User: The surface this nanobody covers on ribosome-binding factor A, from Candidatus Hakubella thermalkaliphila, takes in a helix, the loop after it and neighbouring strands.

Target: MVRVKSIRVQRLEETIKEELSQLLHQKIKDPRIGFVTITDVELSPDLRRAVIFITIMGDDEEKEKTMAGLKSALGFLRGELDQRLKLKCSPALEFNLDRSIDKGLRIASLLKEIDRE

Starting nanobody: QVQLVESGGGLVQAGGSLRLSCAASGFASGPFGMAWYRQAPGKEREWVAAIRFVGDIKRYADSVKGRFTISRDNAKNTVYLQMNSLKPEDTAVYYCNVLGRGPDGRIGHYWGQGTQVTVSA

How should I read your answers?

Model: As predictions: all structures and binding effects here are computed, not measured. Numbering is sequential along each chain, not by an antibody scheme. Every change is in the binder, and each variant is compared with the baseline, the best design so far.

User: Binder A35 in CDR1 touches target F35, and V54 in CDR2 lies against target H25, Q26, K27 and K29. Is A35→E/V54→I likely to harm binding?

Model: Yes, it is likely very harmful, and no reliable complex emerges. A charge beside an aromatic ring may be costly, but the two changes can't be separated here.

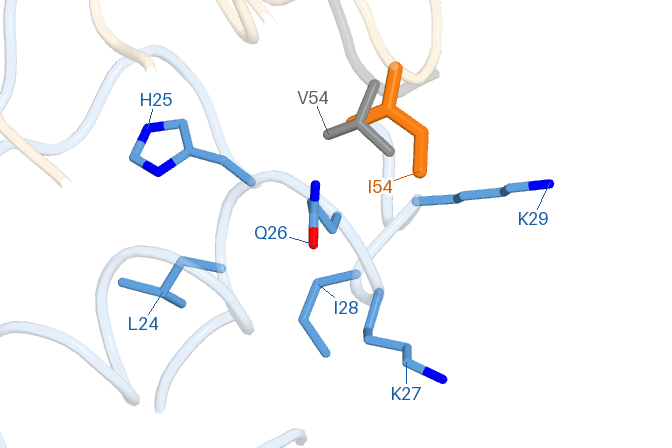
V54→I near target H25 through K29, with the old side chain gray, the new one orange and target residues blue. Only one of the repeated predictions is pictured each time, with dashes for its possible hydrogen bonds; only those that persist from model to model count as bonds in the text.

User: Binder H109 in CDR3 touches target F35, T37 and M57, and hydrogen-bonds to T37. Your call on H109→N: keep, cut or indifferent?

Model: Cut; predicted binding worsens, and the binder's placement becomes uncertain. Asparagine can hydrogen-bond, but may lack the reach and flat surface of the ring.

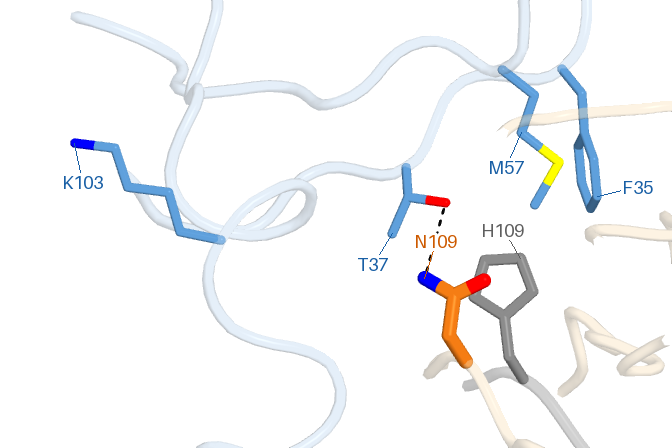
H109→N near target F35, T37 and M57.

User: Binder I57 in CDR2 rests on target K29 and P31. Is binding lost with I57→V/H109→N?

Model: Yes, predicted binding declines sharply, with no dependable pose. The drop exceeds that of H109→N alone, so shortening binder residue 57 may add a cost in this setting.

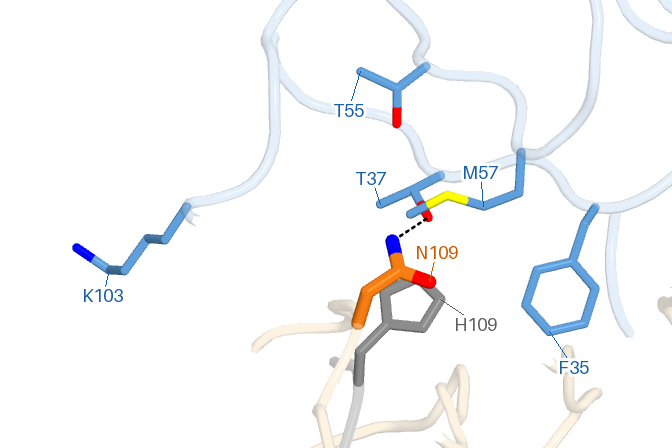
H109→N near target F35, T37, T55 and M57.

User: I can only afford variants that improve binding. Does V54→L/I107→A qualify? Binder V54 meets the end of the target helix, and I107 in CDR3 touches target S21.

Model: It doesn't; predicted binding falls steeply and the docking is unresolved. Leucine branches differently and alanine offers less surface, so either could spoil the fit.

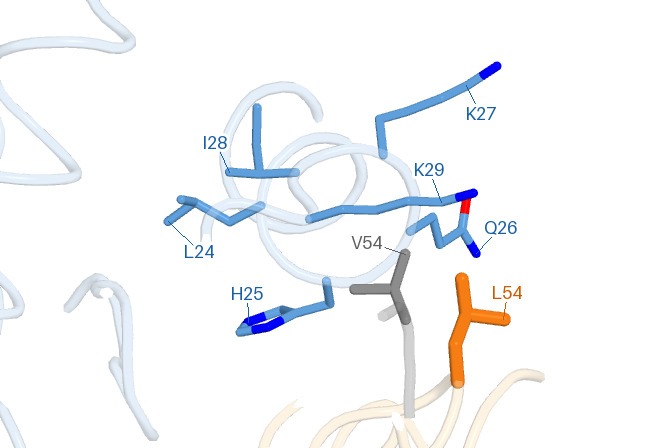
V54→L near target L24 through K29, laid onto the baseline pose.

User: Back to binder H109, with its hydrogen bond to target T37. Does H109→I bind more tightly than the baseline?

Model: No, far less tightly by prediction, with no trustworthy arrangement. Isoleucine can't make that bond. Since asparagine also falls short, the site probably favors ring shape and polarity together.

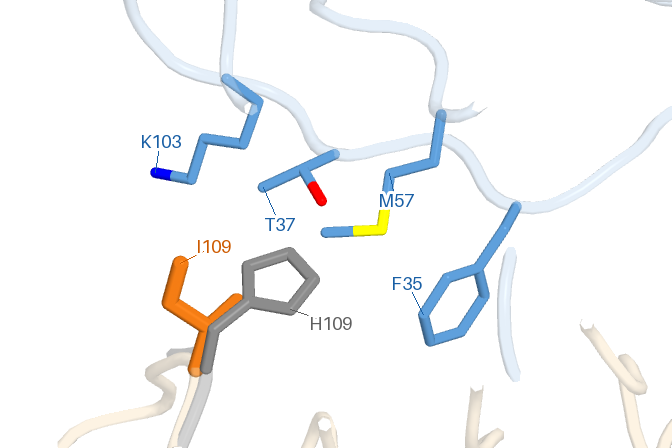
H109→I near target F35, T37 and M57, laid onto the baseline pose.

User: In CDR3, binder L99 sits against target H25 and F35, while R106 grazes target E18. Estimate whether L99→F/R106→G improves, impairs or maintains binding.

Model: It likely impairs it badly, leaving no clear binding mode. Phenylalanine could crowd the target's two rings, or glycine could loosen the binder loop.

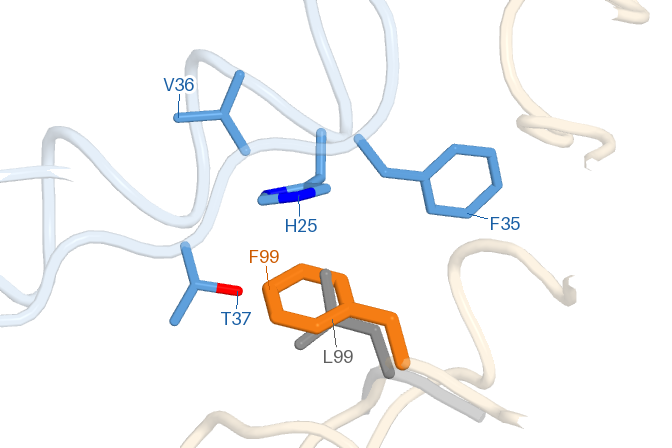
L99→F near target H25, F35 and T37.

User: Binder R52 in CDR2 hydrogen-bonds to the target backbone at L24, I28, I33 and G34, and leans on F35. Is R52→Y likely to be harmful?

Model: Yes, likely severely so, and the complex can't be placed reliably. Arginine can donate to several backbone carbonyls at once, which a rigid tyrosine with one hydroxyl probably can't replace.

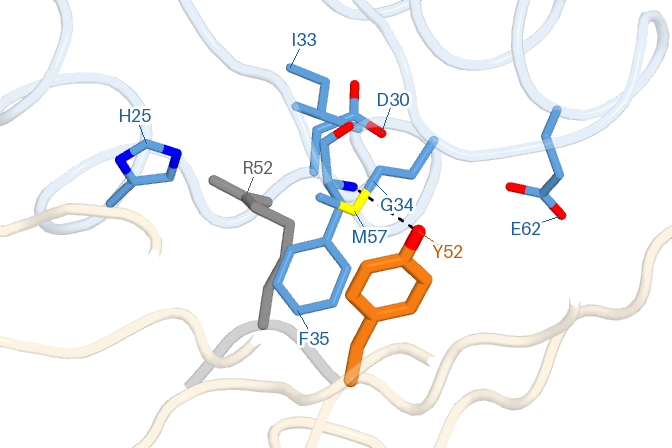
R52→Y near target D30, I33, G34 and F35.

User: Binder F32 in CDR1 covers target H25 and Q26, and R101 in CDR3 forms a salt bridge with target E18. Keep, cut or indifferent on F32→G/R101→L?

Model: Cut; predicted binding is much worse, with no settled pose. The ring and the charge disappear together, so their shares are unknown.

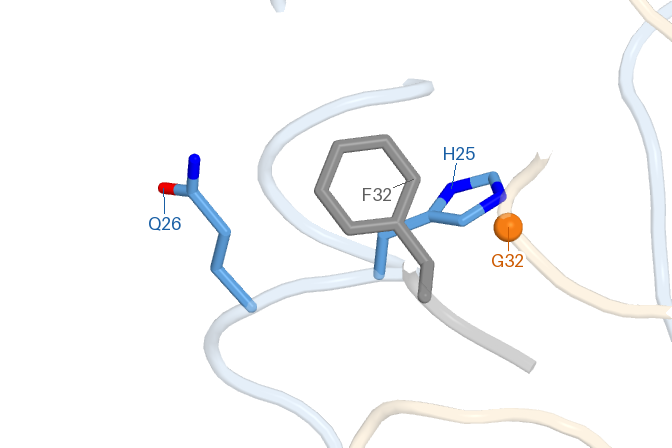
F32→G near target H25 and Q26.

User: Is binding lost with I57→H alone, where binder I57 touches target K29 and P31?

Model: No, a gain is predicted, and this becomes the baseline. Histidine stays against target P31 and hydrogen-bonds to the backbone of K29, plausibly satisfying a polar group that isoleucine can't.

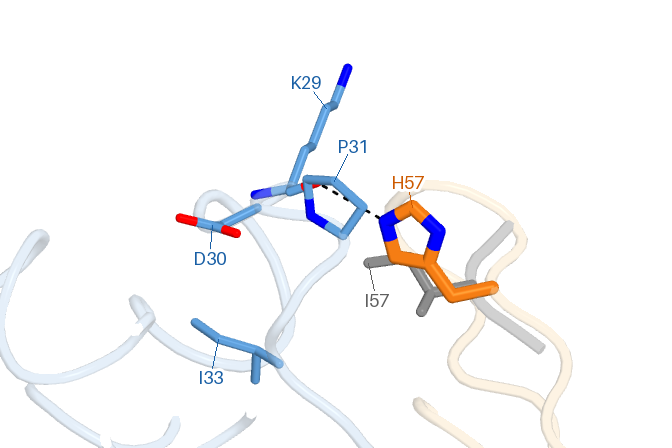
I57→H near target K29, D30 and P31.

User: Does F32→G/R59→K earn a place in my budget? Binder F32 covers target H25 and Q26. Binder R59 in CDR2 bonds to the backbone of target P31 and R32 and pairs with target E62.

Model: It doesn't; predicted binding drops heavily and no credible pose forms. Lysine keeps the charge but has fewer donors. Both variants containing F32→G fare poorly, which casts suspicion on it without isolating it.

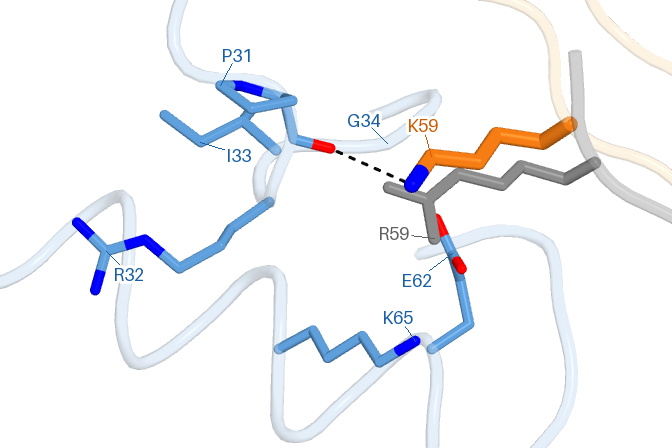
R59→K near target P31, R32 and E62.

User: Binder V54 contacts target H25, Q26, K27 and K29, and binder G55 only brushes K29. Does V54→I/G55→N bind more tightly than the baseline?

Model: Yes, more tightly by prediction, so both changes carry forward. Binder I54 keeps those contacts except H25, while N55 lies against target K29 and hydrogen-bonds to the backbone of D30 and I33. Binder H57 trades its backbone bond from target K29 to P31 and reaches I33 and G34. The added bonds may help, though neither change is isolated.

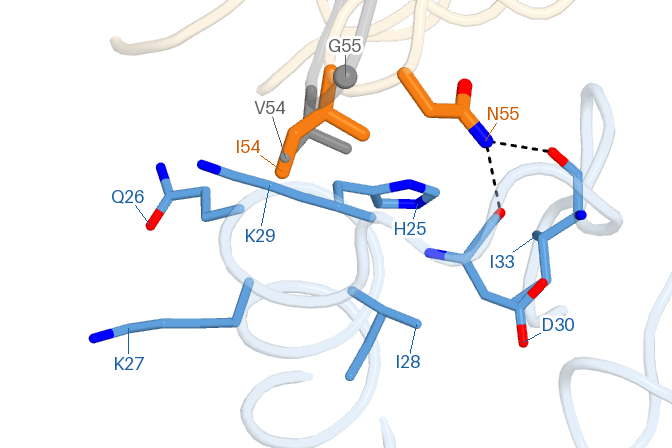
V54→I/G55→N near target Q26, K29, D30 and I33.

User: What is your estimate for L99→R, replacing the binder leucine against target H25 and F35?

Model: It likely impairs binding greatly. Arginine hydrogen-bonds to target H25 but loses F35. A polar bond seems a poor exchange for a well-fitted hydrophobic contact.

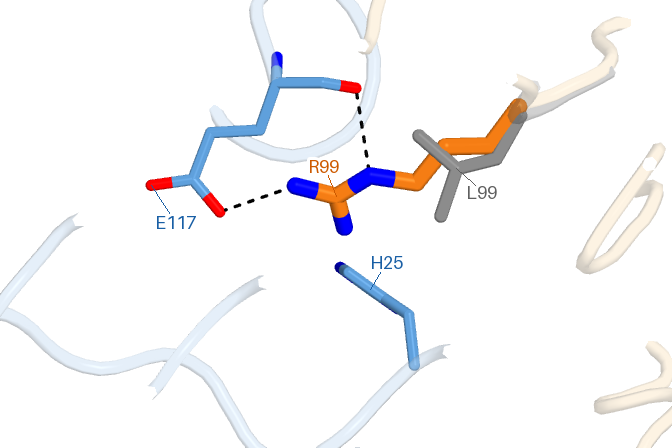
L99→R near target H25 and E117, with the old binder laid onto the new pose.

User: Binder M34 in CDR1 hardly reaches target F35, while A35 rests on it. Is M34→A/A35→V likely to hurt?

Model: No, it likely helps, and it is the new baseline. Binder A34 remains marginal, but V35 touches both target F35 and M57. Fuller hydrophobic packing is a plausible reason, although M34→A may contribute.

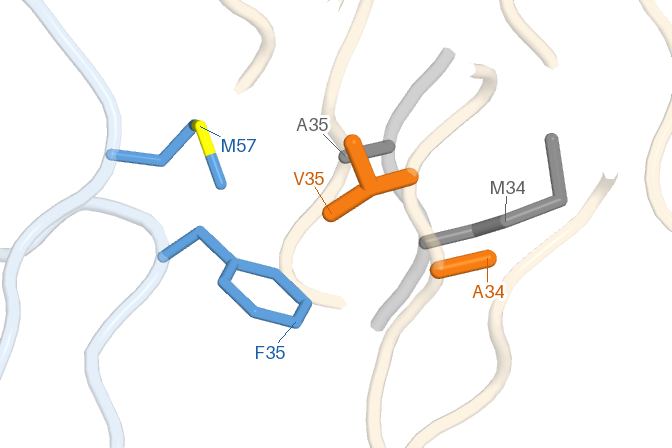
M34→A/A35→V near target F35 and M57.

User: Binder I107 now touches target S21 and H25, and makes a backbone hydrogen bond with target E18. What's the call on I107→R?

Model: Cut; predicted binding worsens greatly. Arginine forms a salt bridge with target E18, but the binder shifts and its H109 loses the bond to target T37. Accommodating the long side chain may cost more than the charge pair returns.

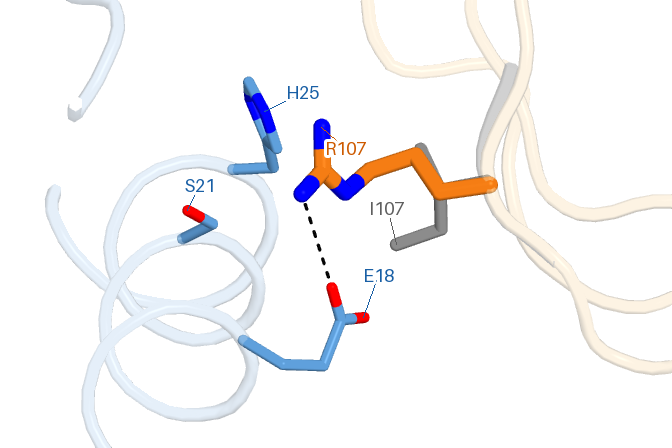
I107→R near target E18, S21 and H25, with the old binder laid onto the new pose.

User: Binder H57 hydrogen-bonds to target E62 and the P31 backbone, and touches I33 and G34. Is binding lost with H57→V?

Model: No, it is predicted to increase, and valine joins the baseline. It nestles against target P31, I33 and G34. Binder R59 loses its salt bridge with target E62, while binder K65 in the framework gains one with target D59. Valine looked unhelpful earlier, alongside H109→N, so its value may depend on neighbours such as binder N55.

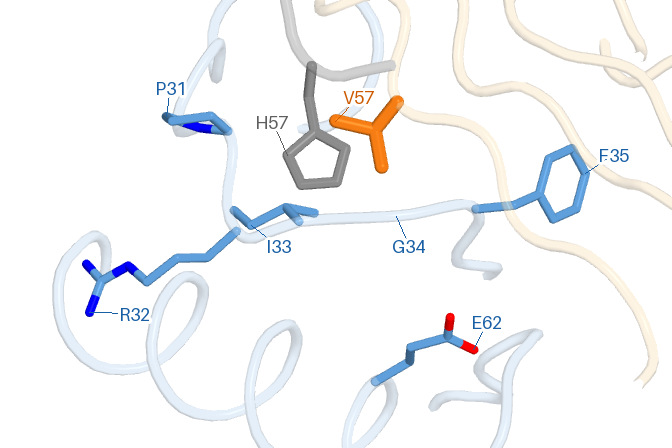
H57→V near target P31, I33, G34 and E62.

User: Binder I54 spans target Q26 through K29. Does reverting with I54→V qualify as an improvement?

Model: It doesn't; predicted binding is flat, so isoleucine stays. Valine touches target H25, Q26 and K29 and seems to serve equally well. That points to G55→N as the source of the earlier paired gain.

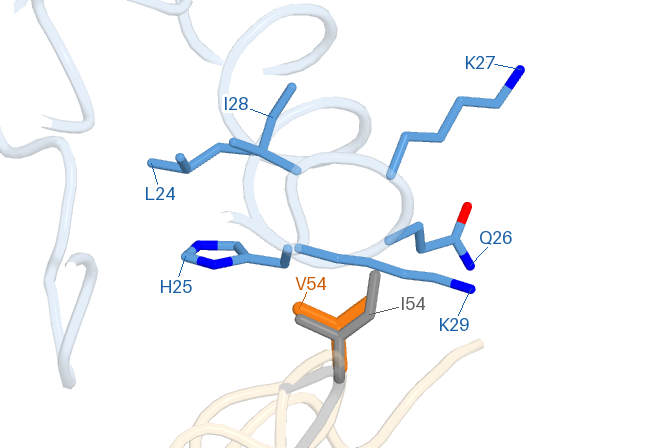
I54→V near target H25 through K29.

User: Binder V35 touches target F35 and M57. Binder I107 touches target S21 and Q22 and has its backbone bond with E18. Does V35→M/I107→S bind more tightly?

Model: No, about as tightly in the prediction, so the baseline holds. Methionine keeps both hydrophobic partners. Serine gives up the packing but retains the backbone bond and adds another hydrogen bond to target E18, perhaps compensating.

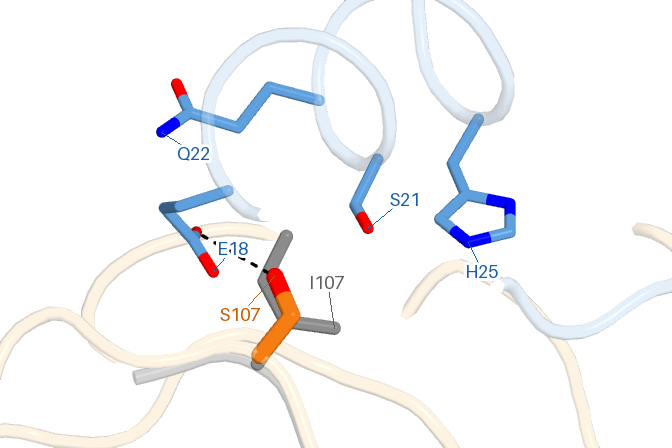
I107→S near target E18, S21 and Q22.

User: Binder R101 has a salt bridge with target E18 and a hydrogen bond to Q22. Does R101→P improve, impair or maintain binding?

Model: It likely maintains it, and the baseline is unchanged. Proline makes no lasting target contact, so those bonds seem dispensable, perhaps because water competes for them. This adds to the suspicion that F32→G drives the loss in F32→G/R101→L.

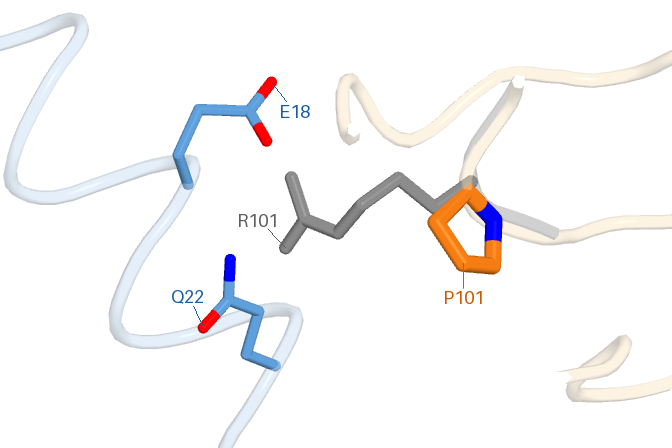
R101→P near target E18 and Q22.

User: Binder N55 lies against target K29 and bonds to the backbone of D30 and I33. Is N55→R likely to be harmful?

Model: Yes, likely harmful. Arginine only skims target K29 and P31, and both backbone bonds vanish, as do the bonds from binder R101 and I107 to target E18. A short amide probably fits this loop better.

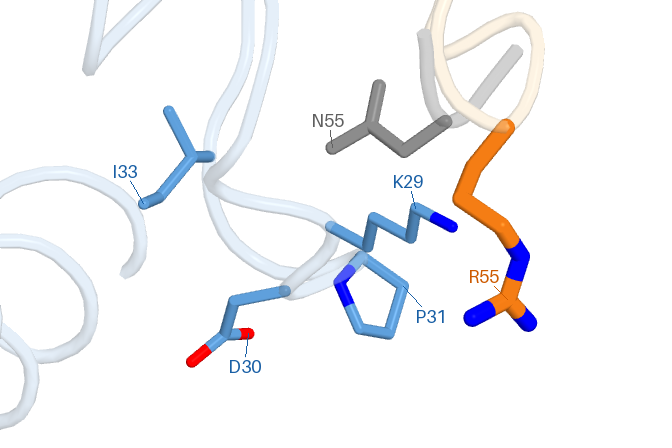
N55→R near target K29, D30, P31 and I33.

User: Which design comes out best overall?

Model: The one carrying M34→A/A35→V/V54→I/G55→N/I57→V. It is predicted to bind far better than the start, with a confidently modelled interface.

Its sequence: QVQLVESGGGLVQAGGSLRLSCAASGFASGPFGAVWYRQAPGKEREWVAAIRFINDVKRYADSVKGRFTISRDNAKNTVYLQMNSLKPEDTAVYYCNVLGRGPDGRIGHYWGQGTQVTVSA

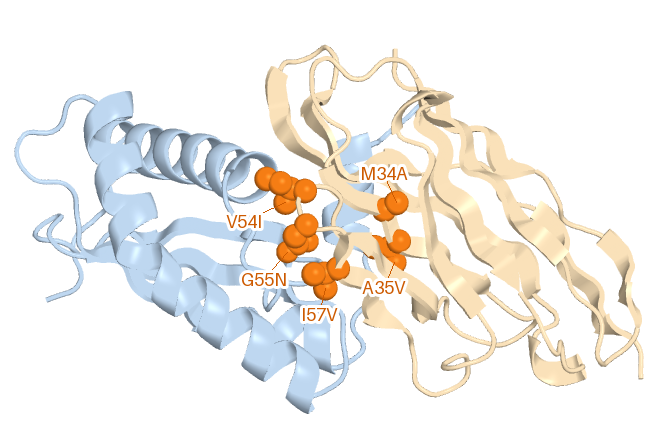
The final complex, with the target pale blue, the binder pale orange and side chains that differ from the start as orange spheres.

User: What does this target want from a binder?

Model: The predictions favor hydrogen bonds to the backbone in and around its loop, supplied by arginine at binder 52 and asparagine at 55. Alongside them, they favor compact hydrophobic residues: valine at binder 57, and valine or isoleucine at 54.

Around target F35, they favor leucine at binder 99, histidine at 109 to bond with target T37, and valine or perhaps methionine at 35 to reach target M57. Binder F32 and R59 seem worth keeping, though neither is changed alone.

They disfavor tyrosine at binder 52, asparagine or isoleucine at 109, arginine at 55, 99 or 107, and possibly glutamate at 35. Salt bridges with target E18 appear to offer little, so the predictions favor protecting the backbone bonds and close packing over adding charge.